Side-chain substitutions in a nanobody directed at ribosomal protein L25

The target was the 50S ribosomal protein L25 from Actinomycetes.

Target sequence: MQVSITAEPRSEFGKGAARRTRREGRVPAVIYGQDKAPRHVSLPDHDLSLALRHPGLVLEVVLEGSTILVAPRDVQRDPVRRYLEHVDLVLITKAEAEERIEAGLAAEAAAEAAHEAELEAVAHAAPMDLGLEESAEGEEGGEAAADAAPAEEA

Starting nanobody, numbered sequentially along its chain: EVQLVESGGGLVQPGGSLRLSCAASGFSIRTGVIGWFRQAPGQEREFVAWIKVRIGITYYSDSAKGRFTISRDNAKNTVYLQMNSLKPEDTGVYFCAKNDDFEPYEEDFDSWGQGTQVTVSS

Here is the predicted structure of the unmutated complex.
């Protein structure tokens, strides 16, 4: 999925500045490129949170009048309250973006097919009582695969 | 206890190569940024390279680009600096340091090794 999002550059750094940024409804992030210095930005929390739900996410970032393509490399969340603390973004080429979008669509289709297969299996279960557990290990609303998380279908 | 121990320094001729090691103990290198710095006699300590270990992203000073490579071995909890095409101006004490923040902000390195001497004889 490709999502357009507007970034603002950050001029204050450190843990205190990051907390103020989050209080304003924005997520601190760093954009990494080839031999370029990291660019410190902030992104709207709500829009970023929604975008990160998609596997194979590509962000089209509007920054200072320019547009760049990035992919989330790592997503840091508060372990207790689960809000976005920080995101690491890496510059990608158009070809890499196309590959990521294609892989994400395939992952979504596979997850949807697996969910349907699970529902069909339950519907066709033998009438014998096998002590089936009703495990609610659903795949909906899975965490964003910011770093192409290792092979889980969650 | 957090410790960083540099090794691999020595005397080398111009054009030669050295590989420095930064062995970490008391913490996992995956938790932050590991950097290499150097200091020549009578000079201020200067940045050489850093690596954000968890995601493998690197950054180099202008003097290091194209000649030096920073890398990691998570199993050994160690970061390396491969230095090629060494010049007399690369002579100095090389330090590794860590920074636990999510962002690679060079002024926030808070734990330092003792350093290893690199001498490039002319």

Every structure and every effect on binding described here was predicted by computation, and none was measured.

The first step, Ile57→Tyr in the nanobody's CDR2, was predicted to be harmful. Isoleucine had rested against target Tyr32, whereas the variant could not be placed on the target with confidence. The larger ring may have fitted poorly where a compact aliphatic group had sat. The starting design remained the parent, the best design so far and the basis for the next substitution.

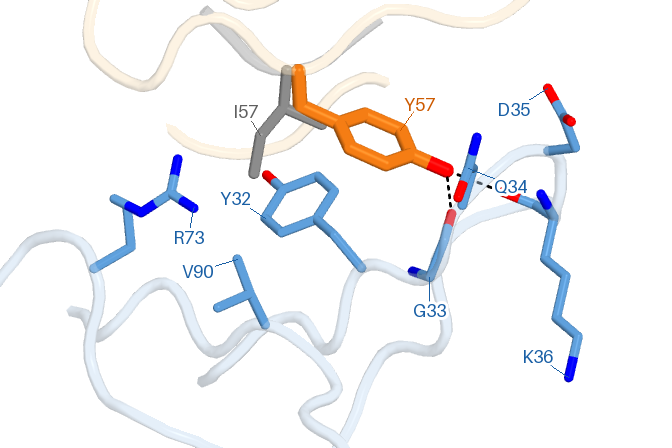
Ile57→Tyr, with the old side chain in gray, the new one in orange and target residues, including Tyr32, Arg73 and Val90, in blue. In every panel, a dashed line is a polar contact in that particular model; the text follows the consensus of the predictions, so the two can differ.

Tyr59→Phe, also in CDR2, was predicted to be harmless. Tyrosine lay against Lys36 and Ala37 in a target loop, and phenylalanine kept only the contact with Ala37. The hydroxyl apparently contributed little, but removing it brought no gain, and the parent was kept.

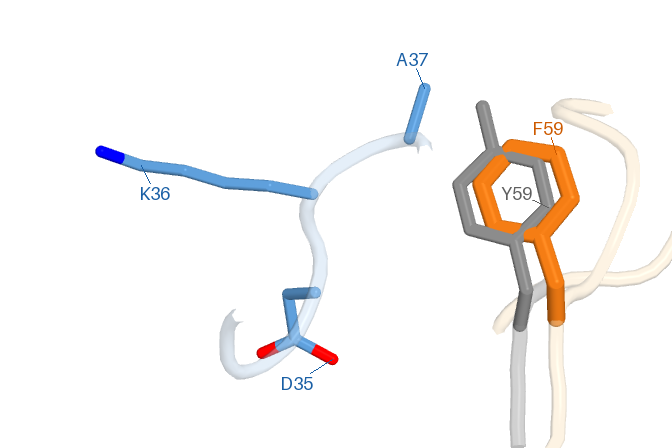
Tyr59→Phe beside target Asp35, Lys36 and Ala37.

Gly56→Asp in CDR2 was strongly favored by the calculation. Neither residue made a lasting contact with the target, but the neighboring binder residue Ile55 gained one with target Tyr32. Aspartate allows the backbone less freedom than glycine does, so it may have steadied the loop in a shape that presented Ile55 well. This variant became the parent.

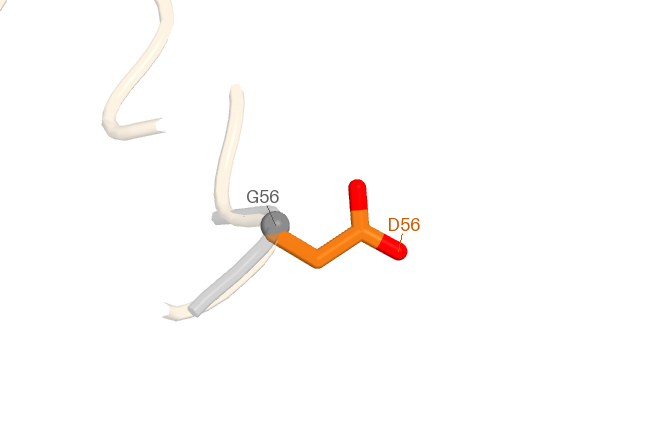
Gly56→Asp, with no target residue near enough to be drawn.

Phe102→Tyr in CDR3 left predicted binding about the same. Both rings sat against target Gln76, Glu85 and His86, and the new hydroxyl added a hydrogen bond to Glu85. Such a bond often does little more than replace bonds to water, which could explain the lack of benefit. The substitution was not carried forward.

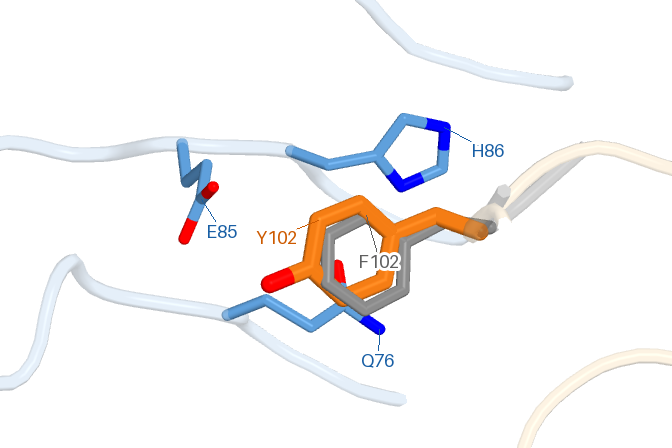
Phe102→Tyr with target Gln76, Glu85 and His86.

Asp101→Ile in CDR3 was predicted to destabilize the complex greatly. The aspartate had only grazed target Gly14 and Lys15, yet the variant had no reliable binding geometry. Contacts so light did not explain the loss, though the carboxylate may have supported the loop or complemented the charge of Lys15. Asp101 stayed.

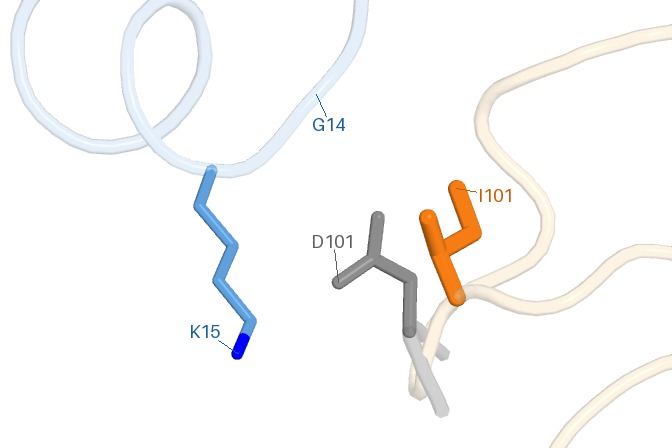
Asp101→Ile near target Gly14 and Lys15.

With Ile55→Glu in CDR2, the nanobody was expected to be a much weaker binder. Isoleucine had nestled among target Tyr32, Arg73, Asp74 and Asp88, with a backbone hydrogen bond to Arg73. No convincing complex emerged for the variant, plausibly because glutamate gave up nonpolar surface and brought negative charge close to the target's aspartates. The parent was retained.

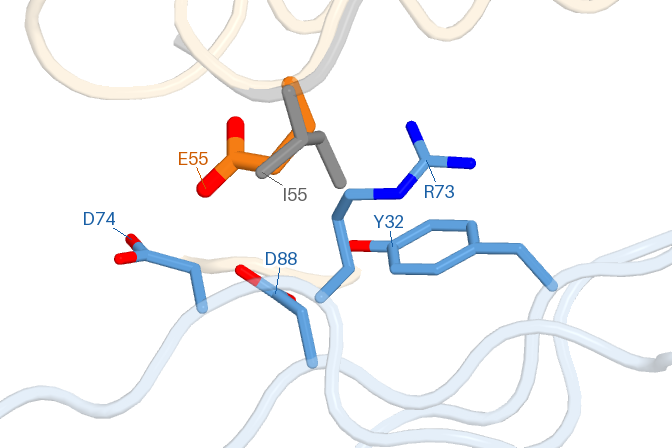
Ile55→Glu, laid onto the parent's pose, with target Tyr32, Arg73, Asp74 and Asp88.

The calculation was indifferent to Asp100→Glu in CDR3. Neither side chain engaged the target consistently, and lengthening it while preserving the charge seemed to matter little. Aspartate was kept.

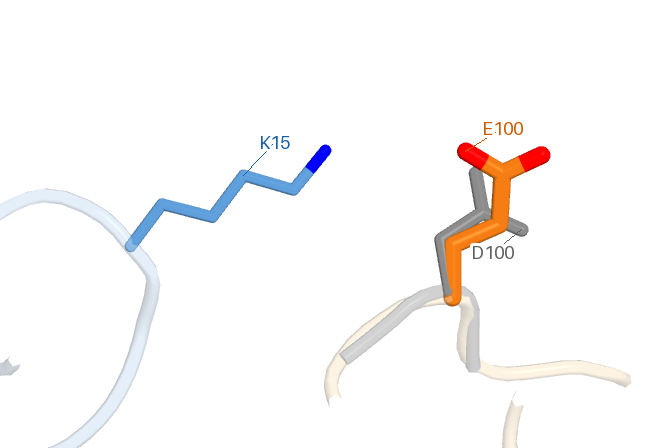
Asp100→Glu near target Lys15.

Tyr105→Val in CDR3 was predicted to be harmless. Valine still met target Phe13, as tyrosine had, although binder Glu103 lost its hydrogen bond to target His40. A smaller nonpolar group thus appeared sufficient beside Phe13 in this parent, but it offered no advantage and was not adopted.

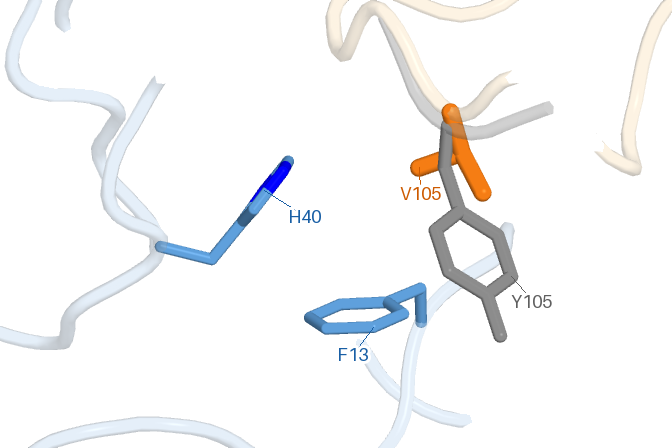
Tyr105→Val with target Phe13 and His40.

The next step, Asp108→Ala in CDR3, was predicted to stabilize the complex. Aspartate had just brushed target Gly14, and alanine made no persistent contact. Elsewhere, binder Pro104 gained a contact with target Val30, and binder Tyr105 formed a hydrogen bond to the backbone of Gly14, while the hydrogen bond from binder Glu103 to target His40 disappeared. Removing a carboxylate that lacked a target partner may have let the loop settle more favorably. The variant, carrying Asp56 and Ala108, became the parent.

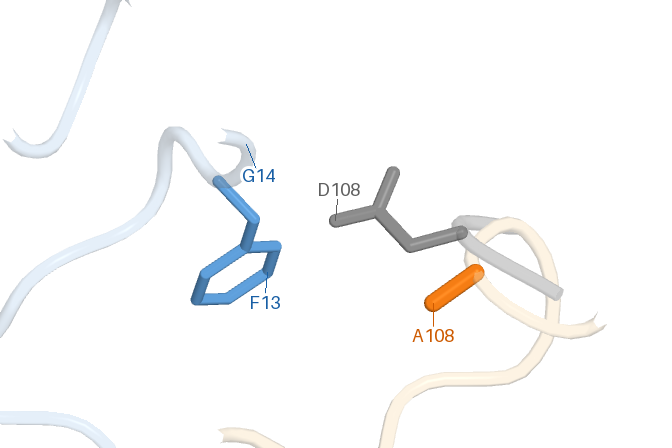
Asp108→Ala near target Phe13 and Gly14.

Asn99→Ser in CDR3 was neither favored nor disfavored by the calculation. Neither residue held a contact with the target. The hydrogen bond between binder Glu103 and target His40 returned without evident benefit, suggesting that it counted for little. The parent did not change.

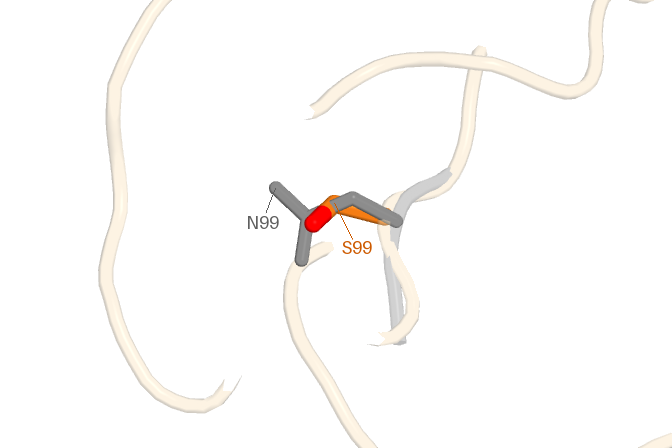
Asn99→Ser, with no target residue close enough to show.

Ile55→Pro was predicted to be very harmful. Proline preserved the backbone hydrogen bond to target Arg73 and still lay against Arg73, Asp74 and Asp88, but it lost the contact with target Tyr32 that had appeared with Gly56→Asp. Its ring may also have strained the loop. Taken with the glutamate result, this suggested a need for a side chain both nonpolar and long enough to reach Tyr32. Isoleucine was retained.

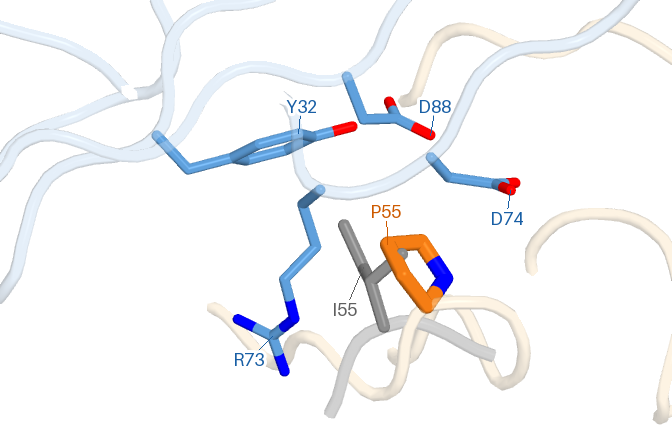
Ile55→Pro among target Tyr32, Arg73, Asp74 and Asp88.

Tyr59→Phe, now made in the parent carrying Asp56 and Ala108, was again predicted to be neutral. This time both rings covered target Lys36, Ala37 and Pro38, supporting the inference that the hydroxyl was dispensable against this loop. Tyrosine stayed in place.

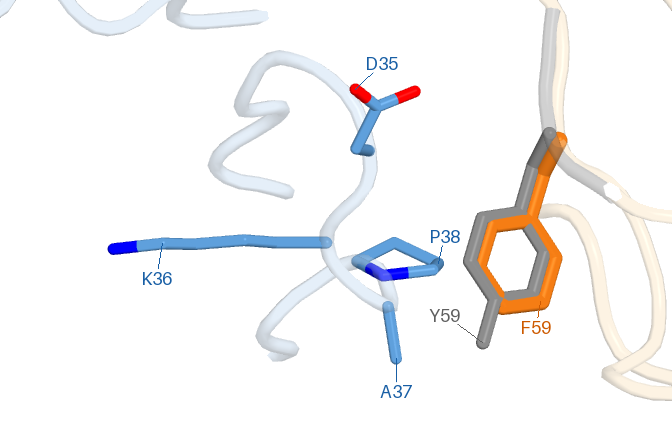
Tyr59→Phe beside target Asp35, Lys36, Ala37 and Pro38.

The calculation strongly disfavored Arg54→Tyr in CDR2. Arginine had leaned on target Asp74 and formed a salt bridge with it, while the variant's position on the target was uncertain. Tyrosine can donate a hydrogen bond but carries no positive charge, so loss of the ion pair was a likely cause. The substitution was dropped.

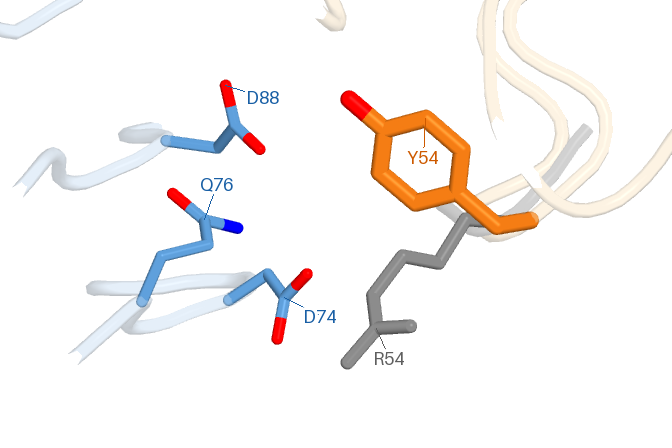
Arg54→Tyr, superimposed on the parent's pose, with target Asp74, Gln76 and Asp88.

Lys52→His in CDR2 was expected to give a far weaker binder. Lysine had made a salt bridge with target Asp88, and no trustworthy arrangement was found for the variant. Histidine is shorter and mostly uncharged at neutral pH, and probably could not serve the same carboxylate. Lys52 was kept.

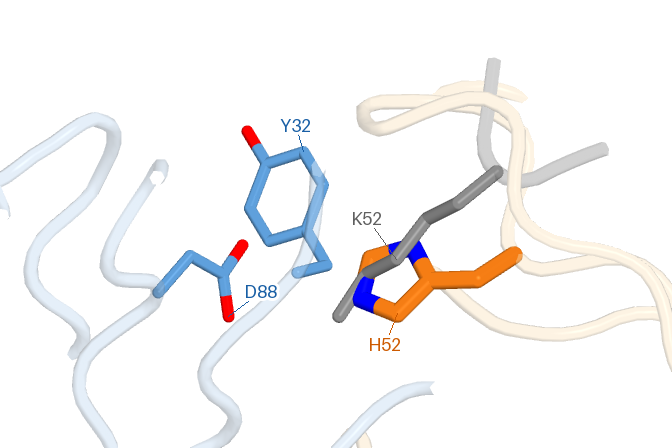
Lys52→His with target Tyr32 and Asp88.

Glu103→Gly in CDR3 was predicted to destabilize the complex severely. In the parent, glutamate formed a salt bridge with target Arg10, fitted against target Val30, His40 and His86, and hydrogen-bonded to His86. The variant could not be modelled on the target with confidence. Glycine offered no side chain for these interactions and may also have loosened the loop, and the parent stood.

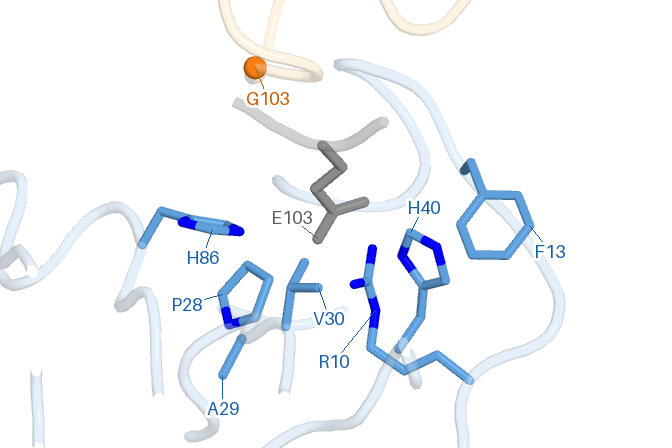
Glu103→Gly, laid onto the parent's pose, with target residues including Arg10, Val30, His40 and His86.

In the following step, Pro104→Tyr in CDR3 was predicted to be highly harmful. Proline had been tucked against target Val30, Tyr32 and Pro38, whereas the variant had no well-defined binding mode. Tyrosine may have been too bulky for that space, and it lacked proline's restraint on the backbone. It was not carried forward.

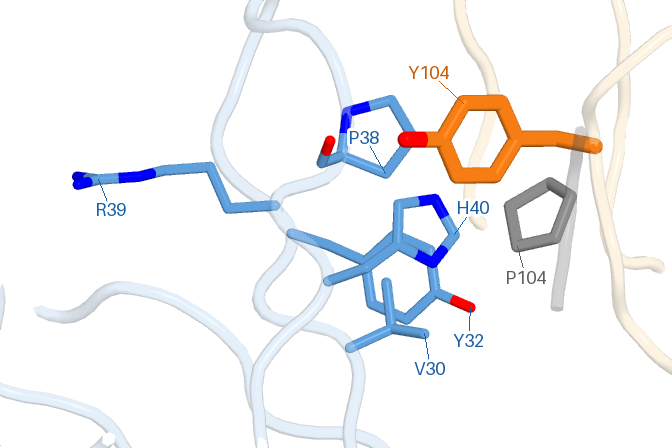
Pro104→Tyr, overlaid on the parent's pose, with target residues including Val30, Tyr32 and Pro38.

Trp50→Met in CDR2 was heavily disfavored by the calculation. The indole had rested on target Tyr32 and Pro38, and without it the nanobody's placement became doubtful. Methionine is also nonpolar, so the breadth and rigidity of the ring probably mattered beyond hydrophobicity alone. Tryptophan was retained.

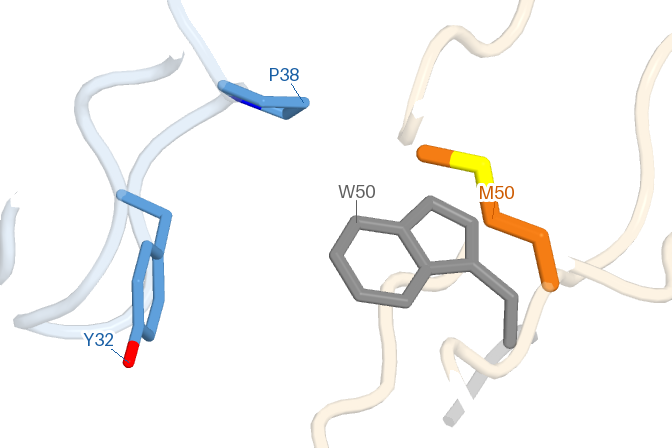
Trp50→Met beside target Tyr32 and Pro38.

Val33→Ile in CDR1 was predicted to be helpful. Neither residue was in sustained contact with the target, though binder Glu103 regained its hydrogen bond to target His40. That bond had also returned with Asn99→Ser to no effect, so the contacts did not account for the gain. The extra methylene may have improved packing within the nanobody. The substitution was kept.

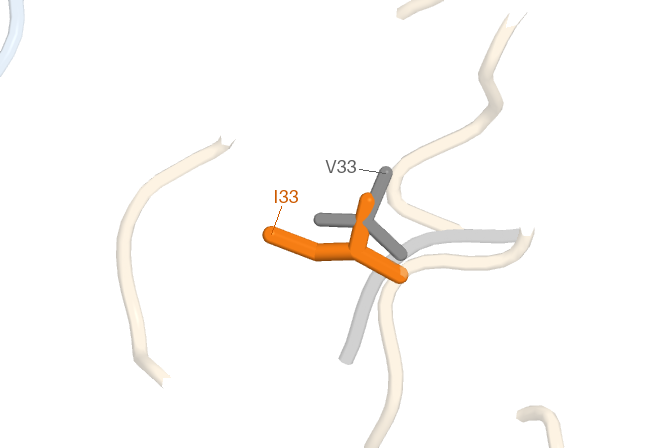
Val33→Ile, with no target residue near enough to appear.

The best design of the series combined Val33→Ile, Gly56→Asp and Asp108→Ala. It was expected to be a much stronger binder than the starting nanobody, and its interface was modelled with confidence.

Final sequence: EVQLVESGGGLVQPGGSLRLSCAASGFSIRTGIIGWFRQAPGQEREFVAWIKVRIDITYYSDSAKGRFTISRDNAKNTVYLQMNSLKPEDTGVYFCAKNDDFEPYEEAFDSWGQGTQVTVSS

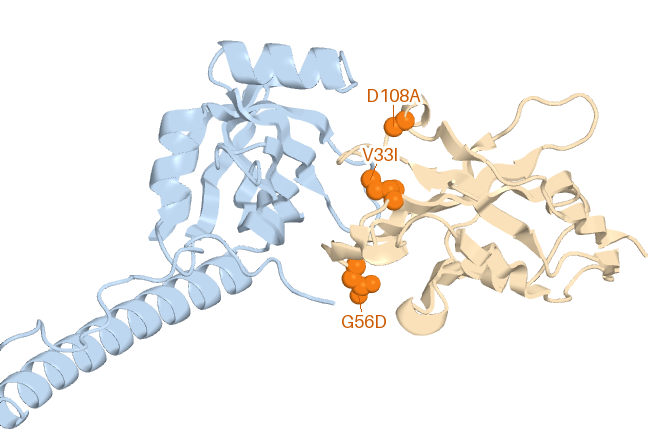
The whole final complex, with the target in pale blue, the nanobody in pale orange and the side chains that differ from the start as orange spheres.

Overall, the predictions favored a binder that matched the target's charges: Lys52 opposite target Asp88, Arg54 opposite target Asp74, and Glu103 opposite target Arg10 and beside target His86. They also favored nonpolar side chains of particular shapes around target Tyr32, namely a broad aromatic ring at binder position 50, branched aliphatic groups at 55 and 57, and a compact proline at 104. There was more latitude elsewhere in the binder. Phenylalanine and tyrosine served about equally at 59 and 102, and valine could replace tyrosine at 105, at least before Ala108 was introduced.

The predicted gains came from binder residues with no lasting target contact of their own, Ile33, Asp56 and Ala108, which presumably acted by shaping the loops. The calculation disfavored removing the salt bridges, placing an acid or a proline at 55, putting bulky tyrosine at 57 or 104, and trading the ring at 50 for a flexible chain. It also disfavored replacing Asp101 with nonpolar isoleucine, so a light contact with the target was no assurance that a residue could be spared.